Shaping a nanobody against ABHD10

Our target is a protein from Chloroflexota annotated as mitochondrial palmitoyl-protein thioesterase ABHD10, possibly one domain of it. The site is a patch of helices and loops where nonpolar side chains lie among charged ones.

Here is the target: MAKCNLIFIHGLQSSSQGDKATLLRGLYPEILTPDFSGNLEARLAQLDRIIADRRDWIIIGSSLGGLMATLTACQHPERIKKLVLLAPALVWPDFVENPPAPVNVPVVIYHGEGDTVVPIEIARTLAQKVFTNLEFHAVEDDHGLYKTAHALDWASTIEGLGGWVEGLHGL

And here is our starting binder, a 117-residue nanobody: EVQLVESGGGLVQTGGSLRLSCTASGSILKFYLMGWYRQVPGTQYELVAGITKRGRTIYEDSVKGRFTISRDNAKNTLYLQMNSLKPEDTGMYYCAGAGYEKFELSWGQGTQVTVSS

Predicted starting complex, target first:
Amino acid sequence: MAKCNLIFIHGLQSSSQGDKATLLRGLYPEILTPDFSGNLEARLAQLDRIIADRRDWIIIGSSLGGLMATLTACQHPERIKKLVLLAPALVWPDFVENPPAPVNVPVVIYHGEGDTVVPIEIARTLAQKVFTNLEFHAVEDDHGLYKTAHALDWASTIEGLGGWVEGLHGL
Amino acid sequence: EVQLVESGGGLVQTGGSLRLSCTASGSILKFYLMGWYRQVPGTQYELVAGITKRGRTIYEDSVKGRFTISRDNAKNTLYLQMNSLKPEDTGMYYCAGAGYEKFELSWGQGTQVTVSS
Repeated sequence: MAKCNLIFIHGLQSSSQGDKATLLRGLYPEILTPDFSGNLEARLAQLDRIIADRRDWIIIGSSLGGLMATLTACQHPERIKKLVLLAPALVWPDFVENPPAPVNVPVVIYHGEGDTVVPIEIARTLAQKVFTNLEFHAVEDDHGLYKTAHALDWASTIEGLGGWVEGLHGL
Repeated sequence: EVQLVESGGGLVQTGGSLRLSCTASGSILKFYLMGWYRQVPGTQYELVAGITKRGRTIYEDSVKGRFTISRDNAKNTLYLQMNSLKPEDTGMYYCAGAGYEKFELSWGQGTQVTVSS
């Protein structure tokens, strides 16, 4: 069985040194946690170079990183095994106006009921339109999802919809 | 701050129709997404129907084919035509818009829709 490639994509005002990236490196020492900078276009170009022509990616994305993961999966669904999205910024105006065609990649979303940055009311409906294989969890948390991320059973979350990760070895 | 005022709610029997209106105190084109949201008692709010600045429409699956969102930019008014109403459509309906700066929703006061068996 081929091993999966695991990557975390941080949000707009975070980095590889943020809380969620640090948590995930502790759980999965071989996880990729690159730093992204610049506007959305620049960040997507950087992600495209990391993904390259490799397959069996499991992408964990937070906020803007969740939007980046979504756009990558819609563009290269054959390379993506699963998405785990934390409050993905699907409310991004260009995404709302010009959404990609729906994709059947397995996706798990966690979204805070108290999120004042990305309103859950909009996010739920938009996620249902773009993801045809979706598990959506509304949780008692805010946009950061720090309590949720630290309480999650990550092994079950990553493995639950079509993914297996054991002894993932990095690039 | 743009103010939004809903009207057109009421009591209707199963299979009936209602037309909701939402009048804005300013240009509705400042919002990149305007929509109708509903709260069913004991549940969270959800986007029922949306319309983007360029006119693309978005519908929750349970209302698609029955509800039609439209707007009149000259009157700064958003509409929801609701046909083939069902008891599960009962709820408080809100008009809301998402602006470019914060994504924060600007909400109306709501109008009650009650669908009797």

Numbering runs sequentially along each chain, without an antibody scheme. Every structure and every verdict on binding comes from computation, not measurement.

At the start, the nanobody's CDR loops cover the target's Val91, Pro93, Val96, Glu97 and Pro99, while its framework lies against the target helix carrying Glu121, Ile122 and Thr125. Each step mutates the current lead, our best design so far, and is compared with it. Mutated residues are always the binder's, and the partners they touch are the target's.

1. We begin with Tyr32Leu + Tyr59His + Leu105Tyr. Tyr32, in CDR1, hydrogen-bonds to the Val91 backbone and rests on Pro93 and Val96. In CDR2, the Tyr59 backbone bonds to Lys129, and in CDR3, Leu105 touches Pro119 and Ile122. The combination is predicted to be severely damaging, and no reliable pose emerges. Leucine cannot make the tyrosine's hydrogen bond, but any of the three mutations could be responsible.

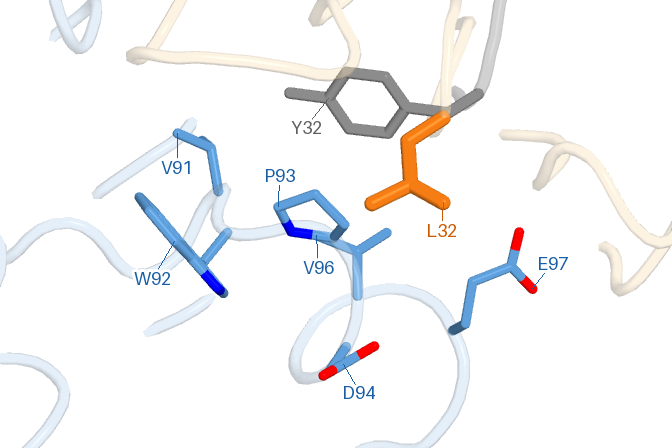
Tyr32Leu near the target's Val91, Pro93 and Val96, with the old side chain gray, the new one orange and target residues blue. In every panel, a dashed line is a polar contact in that particular model; only those that persist from model to model count as bonds in the text.

2. Next is Arg56Lys, where the CDR2 arginine lies against Pro99. Although it keeps the charge, this mutation is predicted to be very damaging. The model cannot place the binder with confidence, and the contacts do not explain why.

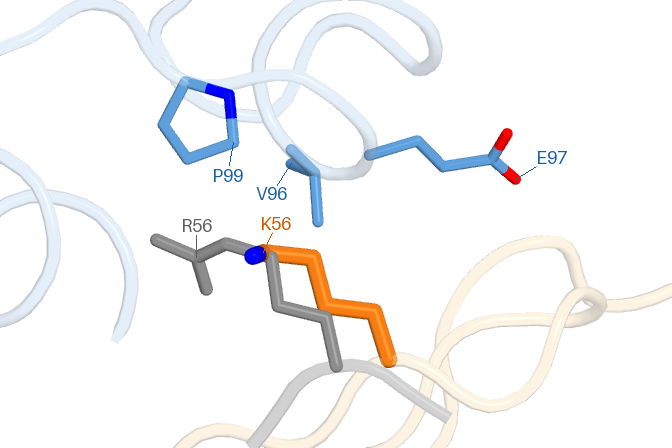
Arg56Lys beside the target's Val96, Glu97 and Pro99.

3. Now take Tyr32Trp + Arg54His + Ala98Arg. Tyr32 bonds to Val91, Arg54 in CDR2 leans on Glu97, and Ala98 in CDR3 grazes Ile122. Together they are predicted to be severely damaging, leaving no dependable pose. A larger ring or a long charged side chain may fit poorly against this nonpolar surface.

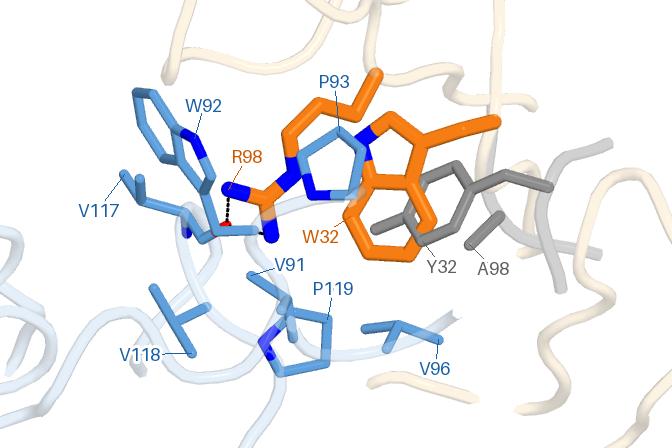
Tyr32Trp + Ala98Arg with the target's Val91, Pro93, Val96 and Pro119.

4. Tyr100Leu replaces a CDR3 ring that sits on Pro93. This mutation is predicted to be highly damaging, and the pose becomes uncertain. Aromatic faces stack well on proline, so hydrophobicity alone may not suffice here.

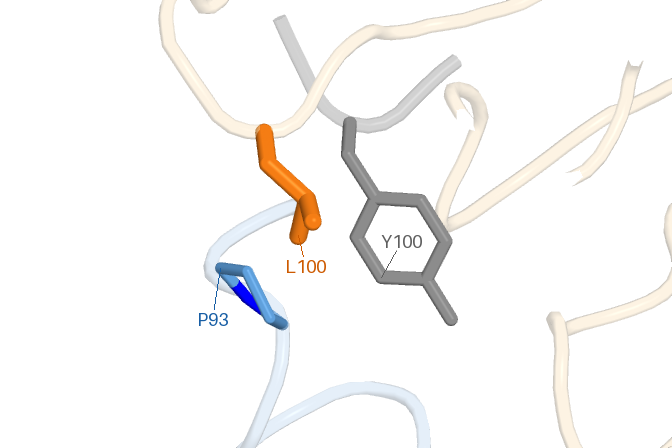
Tyr100Leu next to the target's Pro93.

5. Phe103His changes another CDR3 ring, this one touching Val91 and Pro93. The swap is predicted to be severely damaging, with no trustworthy pose. Histidine's polar nitrogens probably suit these nonpolar partners poorly.

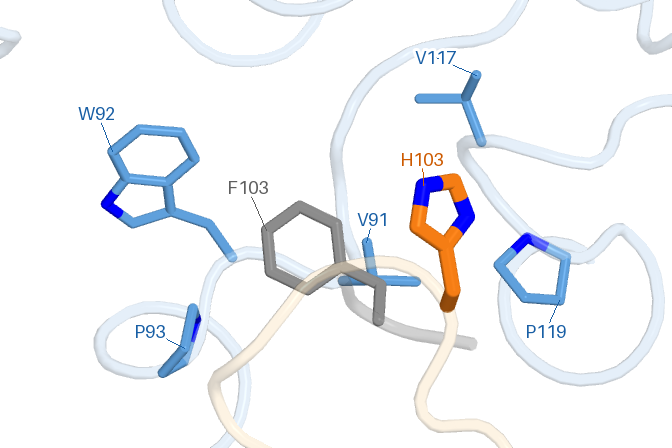
Phe103His, overlaid on the earlier pose, near the target's Val91, Trp92 and Pro93.

6. We turn to Tyr32Trp + Leu33Tyr + Lys53Tyr. Beside Tyr32 and its bond to Val91, Leu33 bridges Val96 and Ile122, while Lys53 in CDR2 only brushes Glu97. The set is predicted to be heavily damaging, and again the binder has no clear placement. Two enlarged neighbors in CDR1 may be more than the space allows.

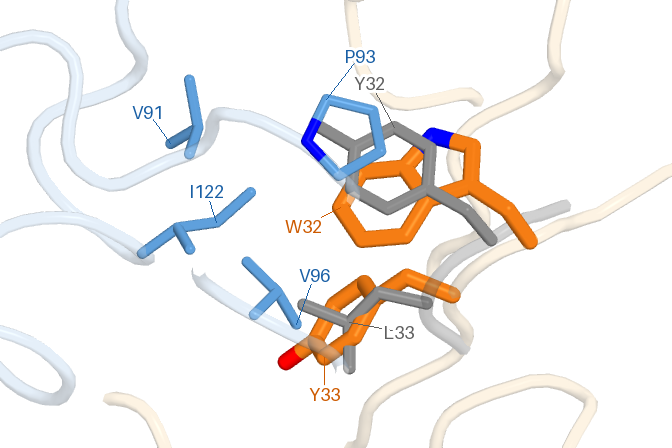
Tyr32Trp + Leu33Tyr, overlaid on the earlier pose, with the target's Val91, Pro93, Val96 and Ile122.

7. Consider Lys30Ser + Arg54Lys + Arg56Gly. Lys30, in CDR1, has no lasting partner, Arg54 touches Glu97, and Arg56 touches Pro99. This step is predicted to be damaging, though less drastically. Lys54 bonds to Asn98 and the Glu97 backbone, but Gly56 leaves Pro99 uncovered. The pose shifts, adding contacts with Trp92 and Thr125 while the binder's Leu33 and Tyr37 lose packing. Removing the side chain at 56 is a plausible cause.

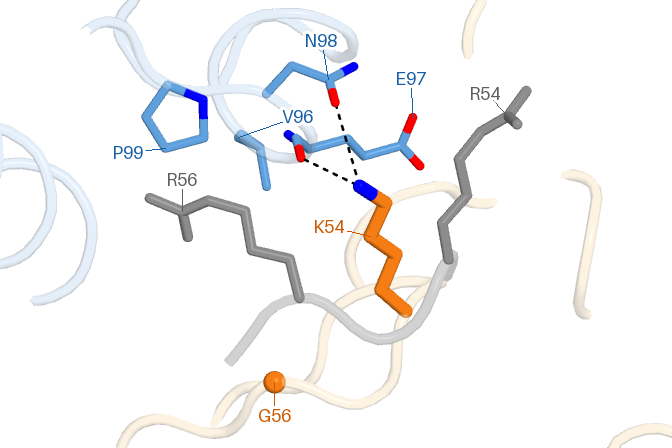
Arg54Lys + Arg56Gly along the target's Val96, Glu97, Asn98 and Pro99.

8. Still on the starting design, we make Ile28Leu + Arg54Lys + Ala98Val. Ile28, in CDR1, makes no steady contact, Arg54 rests on Glu97, and Ala98 skims Ile122. The trio is predicted to be advantageous and becomes the current lead. Lys54 keeps the Glu97 packing and adds a bond through its own backbone, and the binder's Phe103 reaches Trp92. Leu28 and Val98 add no contacts. CDR2 may be better seated, though we cannot credit any one mutation.

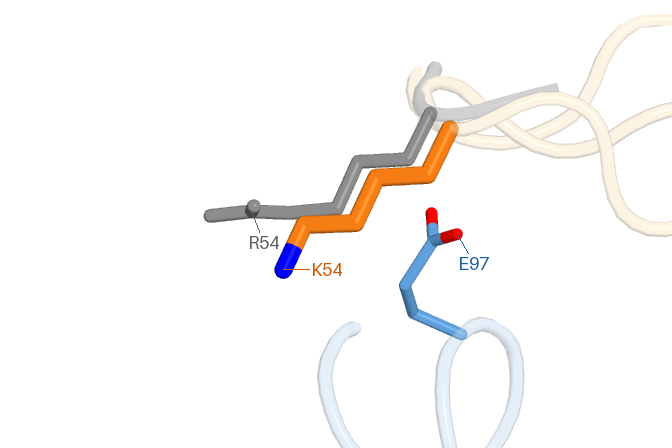
Arg54Lys beside the target's Glu97.

9. Next comes Tyr32Phe + Lys53Leu + Tyr100Trp. Tyr32 bonds to Val91, the Lys53 backbone now bonds to Glu97, and Tyr100 covers Pro93. The result is predicted to be severely damaging. Both new rings keep their packing, but the two hydrogen bonds disappear, and the binder's Leu33 and Leu105 each lose a contact. Those bonds may help hold the loops in register.

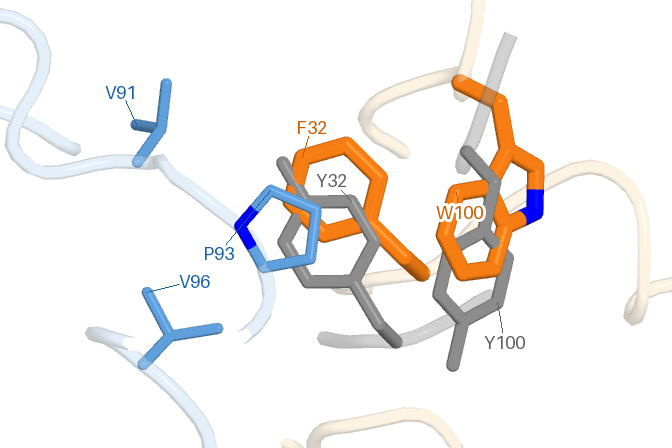
Tyr32Phe + Tyr100Trp against the target's Val91, Pro93 and Val96.

10. Thr52Ser + Lys53Leu + Arg56Asn all fall in CDR2. Thr52 packs against Val96 and Glu97 and bonds to the latter, as does the Lys53 backbone. Arg56 touches Pro99 and bonds to the Val96 backbone. These mutations are predicted to be very damaging, with no credible pose. Serine keeps threonine's hydroxyl but lacks its methyl group, so lost packing may contribute.

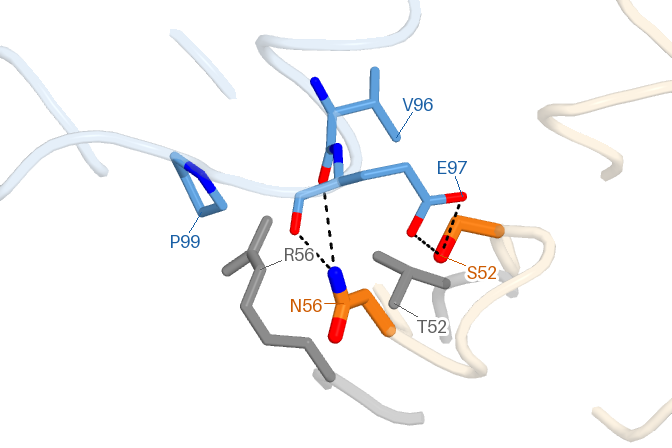
Arg56Asn + Thr52Ser near the target's Val96, Glu97 and Pro99.

11. In Gly55Ala + Phe103Leu + Leu105Phe, the CDR2 glycine hardly meets Glu97, Phe103 covers Val91, Trp92 and Pro93, and Leu105 touches Pro119, Glu121 and Ile122. The step is predicted to be plainly damaging. Leu103 keeps Val91 and trades its other partners for Val117, while Phe105 loses Glu121. Ala55 gains nothing and may strain a turn that prefers glycine, but the cause is unresolved.

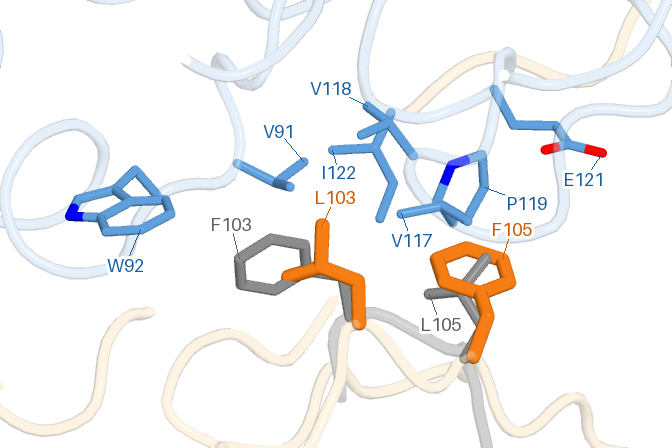
Phe103Leu + Leu105Phe among the target's Val91, Trp92, Val117, Pro119, Glu121 and Ile122.

12. Now we try Thr52Ser + Lys54Arg + Ile58Leu. Thr52 and Lys54 both hold Glu97, and Ile58, also in CDR2, lies on Lys129. Conservative as they look, together they are predicted to be severely damaging, and the pose is unreliable. Ser52 recurs from step 10, making it a suspect, though it is never tested alone.

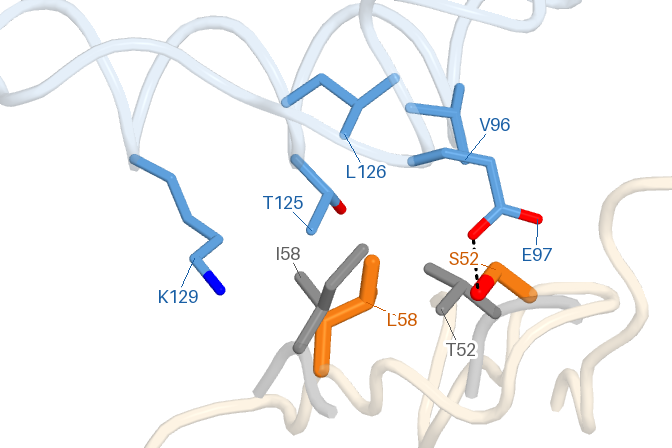
Ile58Leu + Thr52Ser with the target's Val96, Glu97, Thr125, Leu126 and Lys129.

13. Thr52Arg + Lys54Arg + Tyr59Gln alters the same two Glu97 partners, plus the residue whose backbone bonds to Lys129. This is predicted to be highly damaging, with no convincing pose. Arginine could complement the glutamate, but may be too long for the place threonine fills.

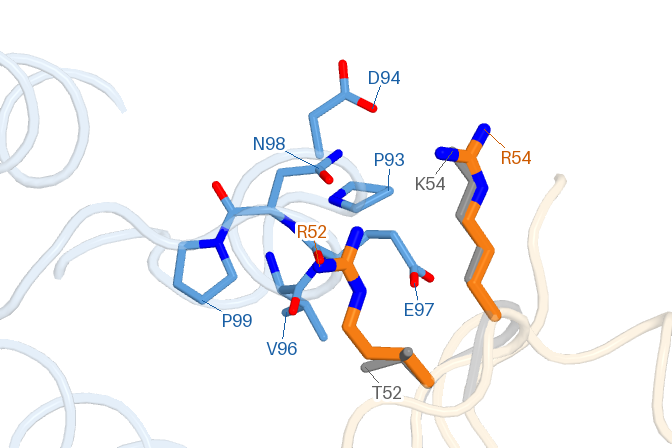
Thr52Arg + Lys54Arg, overlaid on the earlier pose, near the target's Val96, Glu97 and Asn98.

14. Arg56Val replaces the arginine that touches Pro99 and bonds to the Val96 backbone. This mutation is predicted to be advantageous, and it joins the current lead. Val56 keeps only the Pro99 packing. The binder's Thr57 backbone now bonds to Lys129, replacing links from Tyr59 and Asp61, and Ile58 reaches Thr125, while Tyr32 loses its packing on Val91. A compact nonpolar group probably suits the proline and lets CDR2 settle against the helix.

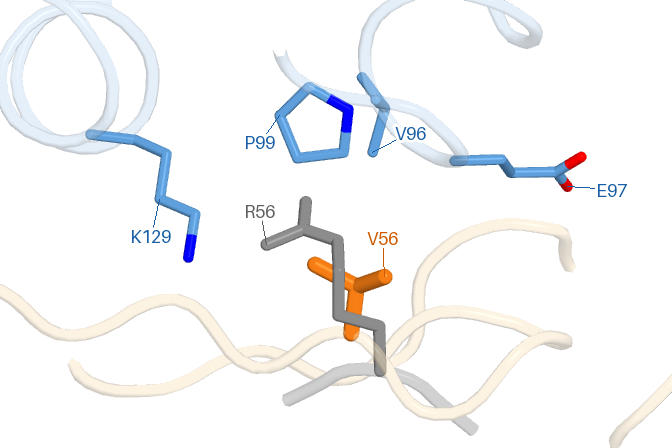
Arg56Val with the target's Val96, Glu97, Pro99 and Lys129.

15. We move to Met34Val + Ile58Leu + Phe103Val. Met34, in CDR1, has no stable target contact, Ile58 touches Thr125 and Lys129, and Phe103 touches Val91 and Pro93. The combination is predicted to be advantageous, giving a new current lead. Leu58 exchanges Thr125 for Leu126, Val103 exchanges Pro93 for Pro119, and Val34 stays out of contact. Nonpolar packing may fit better, though the credit cannot be divided. Evidently position 103 can do without a ring.

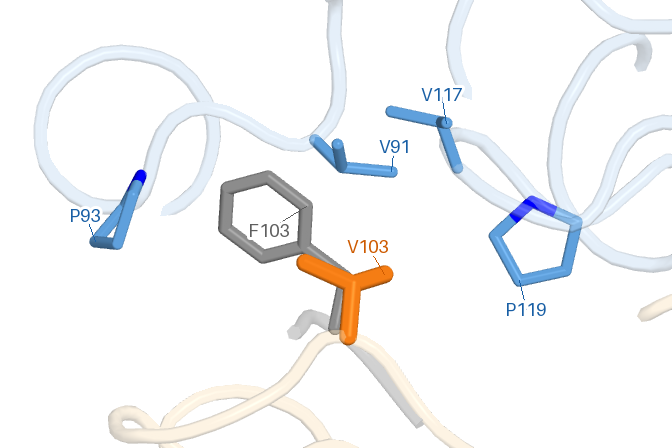
Phe103Val among the target's Val91, Pro93, Val117 and Pro119.

16. Take Lys30Arg + Lys54Arg + Val56Arg. Lys30 still lacks a partner, Lys54 now bonds to Asn98, and Val56 sits on Pro99. The three arginines are predicted to be severely damaging. Arg30 finds no contact, Arg54 moves to Glu97, Arg56 keeps Pro99, and the binder's Thr52 regains its Glu97 bond. But in the framework, Glu46 loses packing on Arg124 and Asp61 loses contacts with Gln128. Longer CDR2 side chains may ease the framework away from the helix.

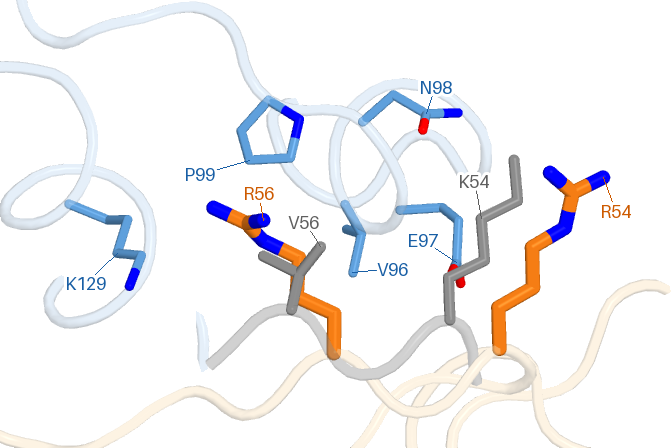
Val56Arg + Lys54Arg near the target's Glu97, Asn98, Pro99 and Lys129.

17. Here we make Tyr32Gln + Thr52Asn + Val56Ile. Tyr32 bonds to Val91 and covers Pro93, Val96 and Glu97, Thr52 touches Val96 and Glu97, and Val56 meets Pro99. The set is predicted to be very damaging, and no firm pose results. The two polar amides probably cover this patch less well than the residues they replace.

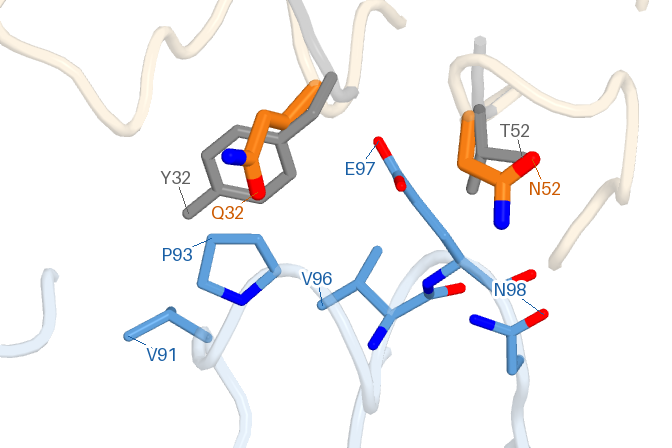
Tyr32Gln + Thr52Asn, overlaid on the earlier pose, with the target's Val91, Pro93, Val96 and Glu97.

The best design is therefore the one from step 15, carrying Ile28Leu + Met34Val + Arg54Lys + Arg56Val + Ile58Leu + Ala98Val + Phe103Val. It is predicted to bind far better than the start, with a confidently modelled interface.

Its sequence is: EVQLVESGGGLVQTGGSLRLSCTASGSLLKFYLVGWYRQVPGTQYELVAGITKKGVTLYEDSVKGRFTISRDNAKNTLYLQMNSLKPEDTGMYYCAGVGYEKVELSWGQGTQVTVSS

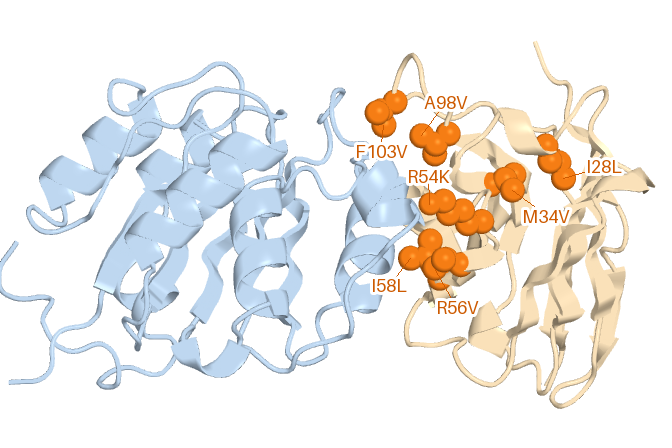
The final complex, with the target pale blue, the binder pale orange and side chains that differ from the start as orange spheres.

So what does this target want? The predictions favor tyrosines at binder positions 32 and 100, both covering the target's Pro93, with the first bonded to its Val91 backbone. In CDR2 they favor threonine at 52 against the target's Val96 and Glu97, and lysine at 54 near its Asn98. They also favor compact nonpolar residues: valine at 56 on the target's Pro99, leucine at 58 on its Leu126 and Lys129, and valine at 103 between its Val91 and Pro119. Of these, only the gain at 56 is isolated.

The framework, never mutated, carries much of the remaining interface. The binder's Tyr37, Leu47 and Trp107 meet the target's Glu121, its Glu46 forms a salt bridge with the target's Arg124, and its Asp61 bonds to the target's Gln128.

The predictions argue against lysine at 56, leucine at 100 and histidine at 103, each tested alone. With less certainty, since these mutations come in groups, they also argue against replacing the binder's Tyr32 or Thr52, adding bulk in CDR1, or putting arginines back into CDR2.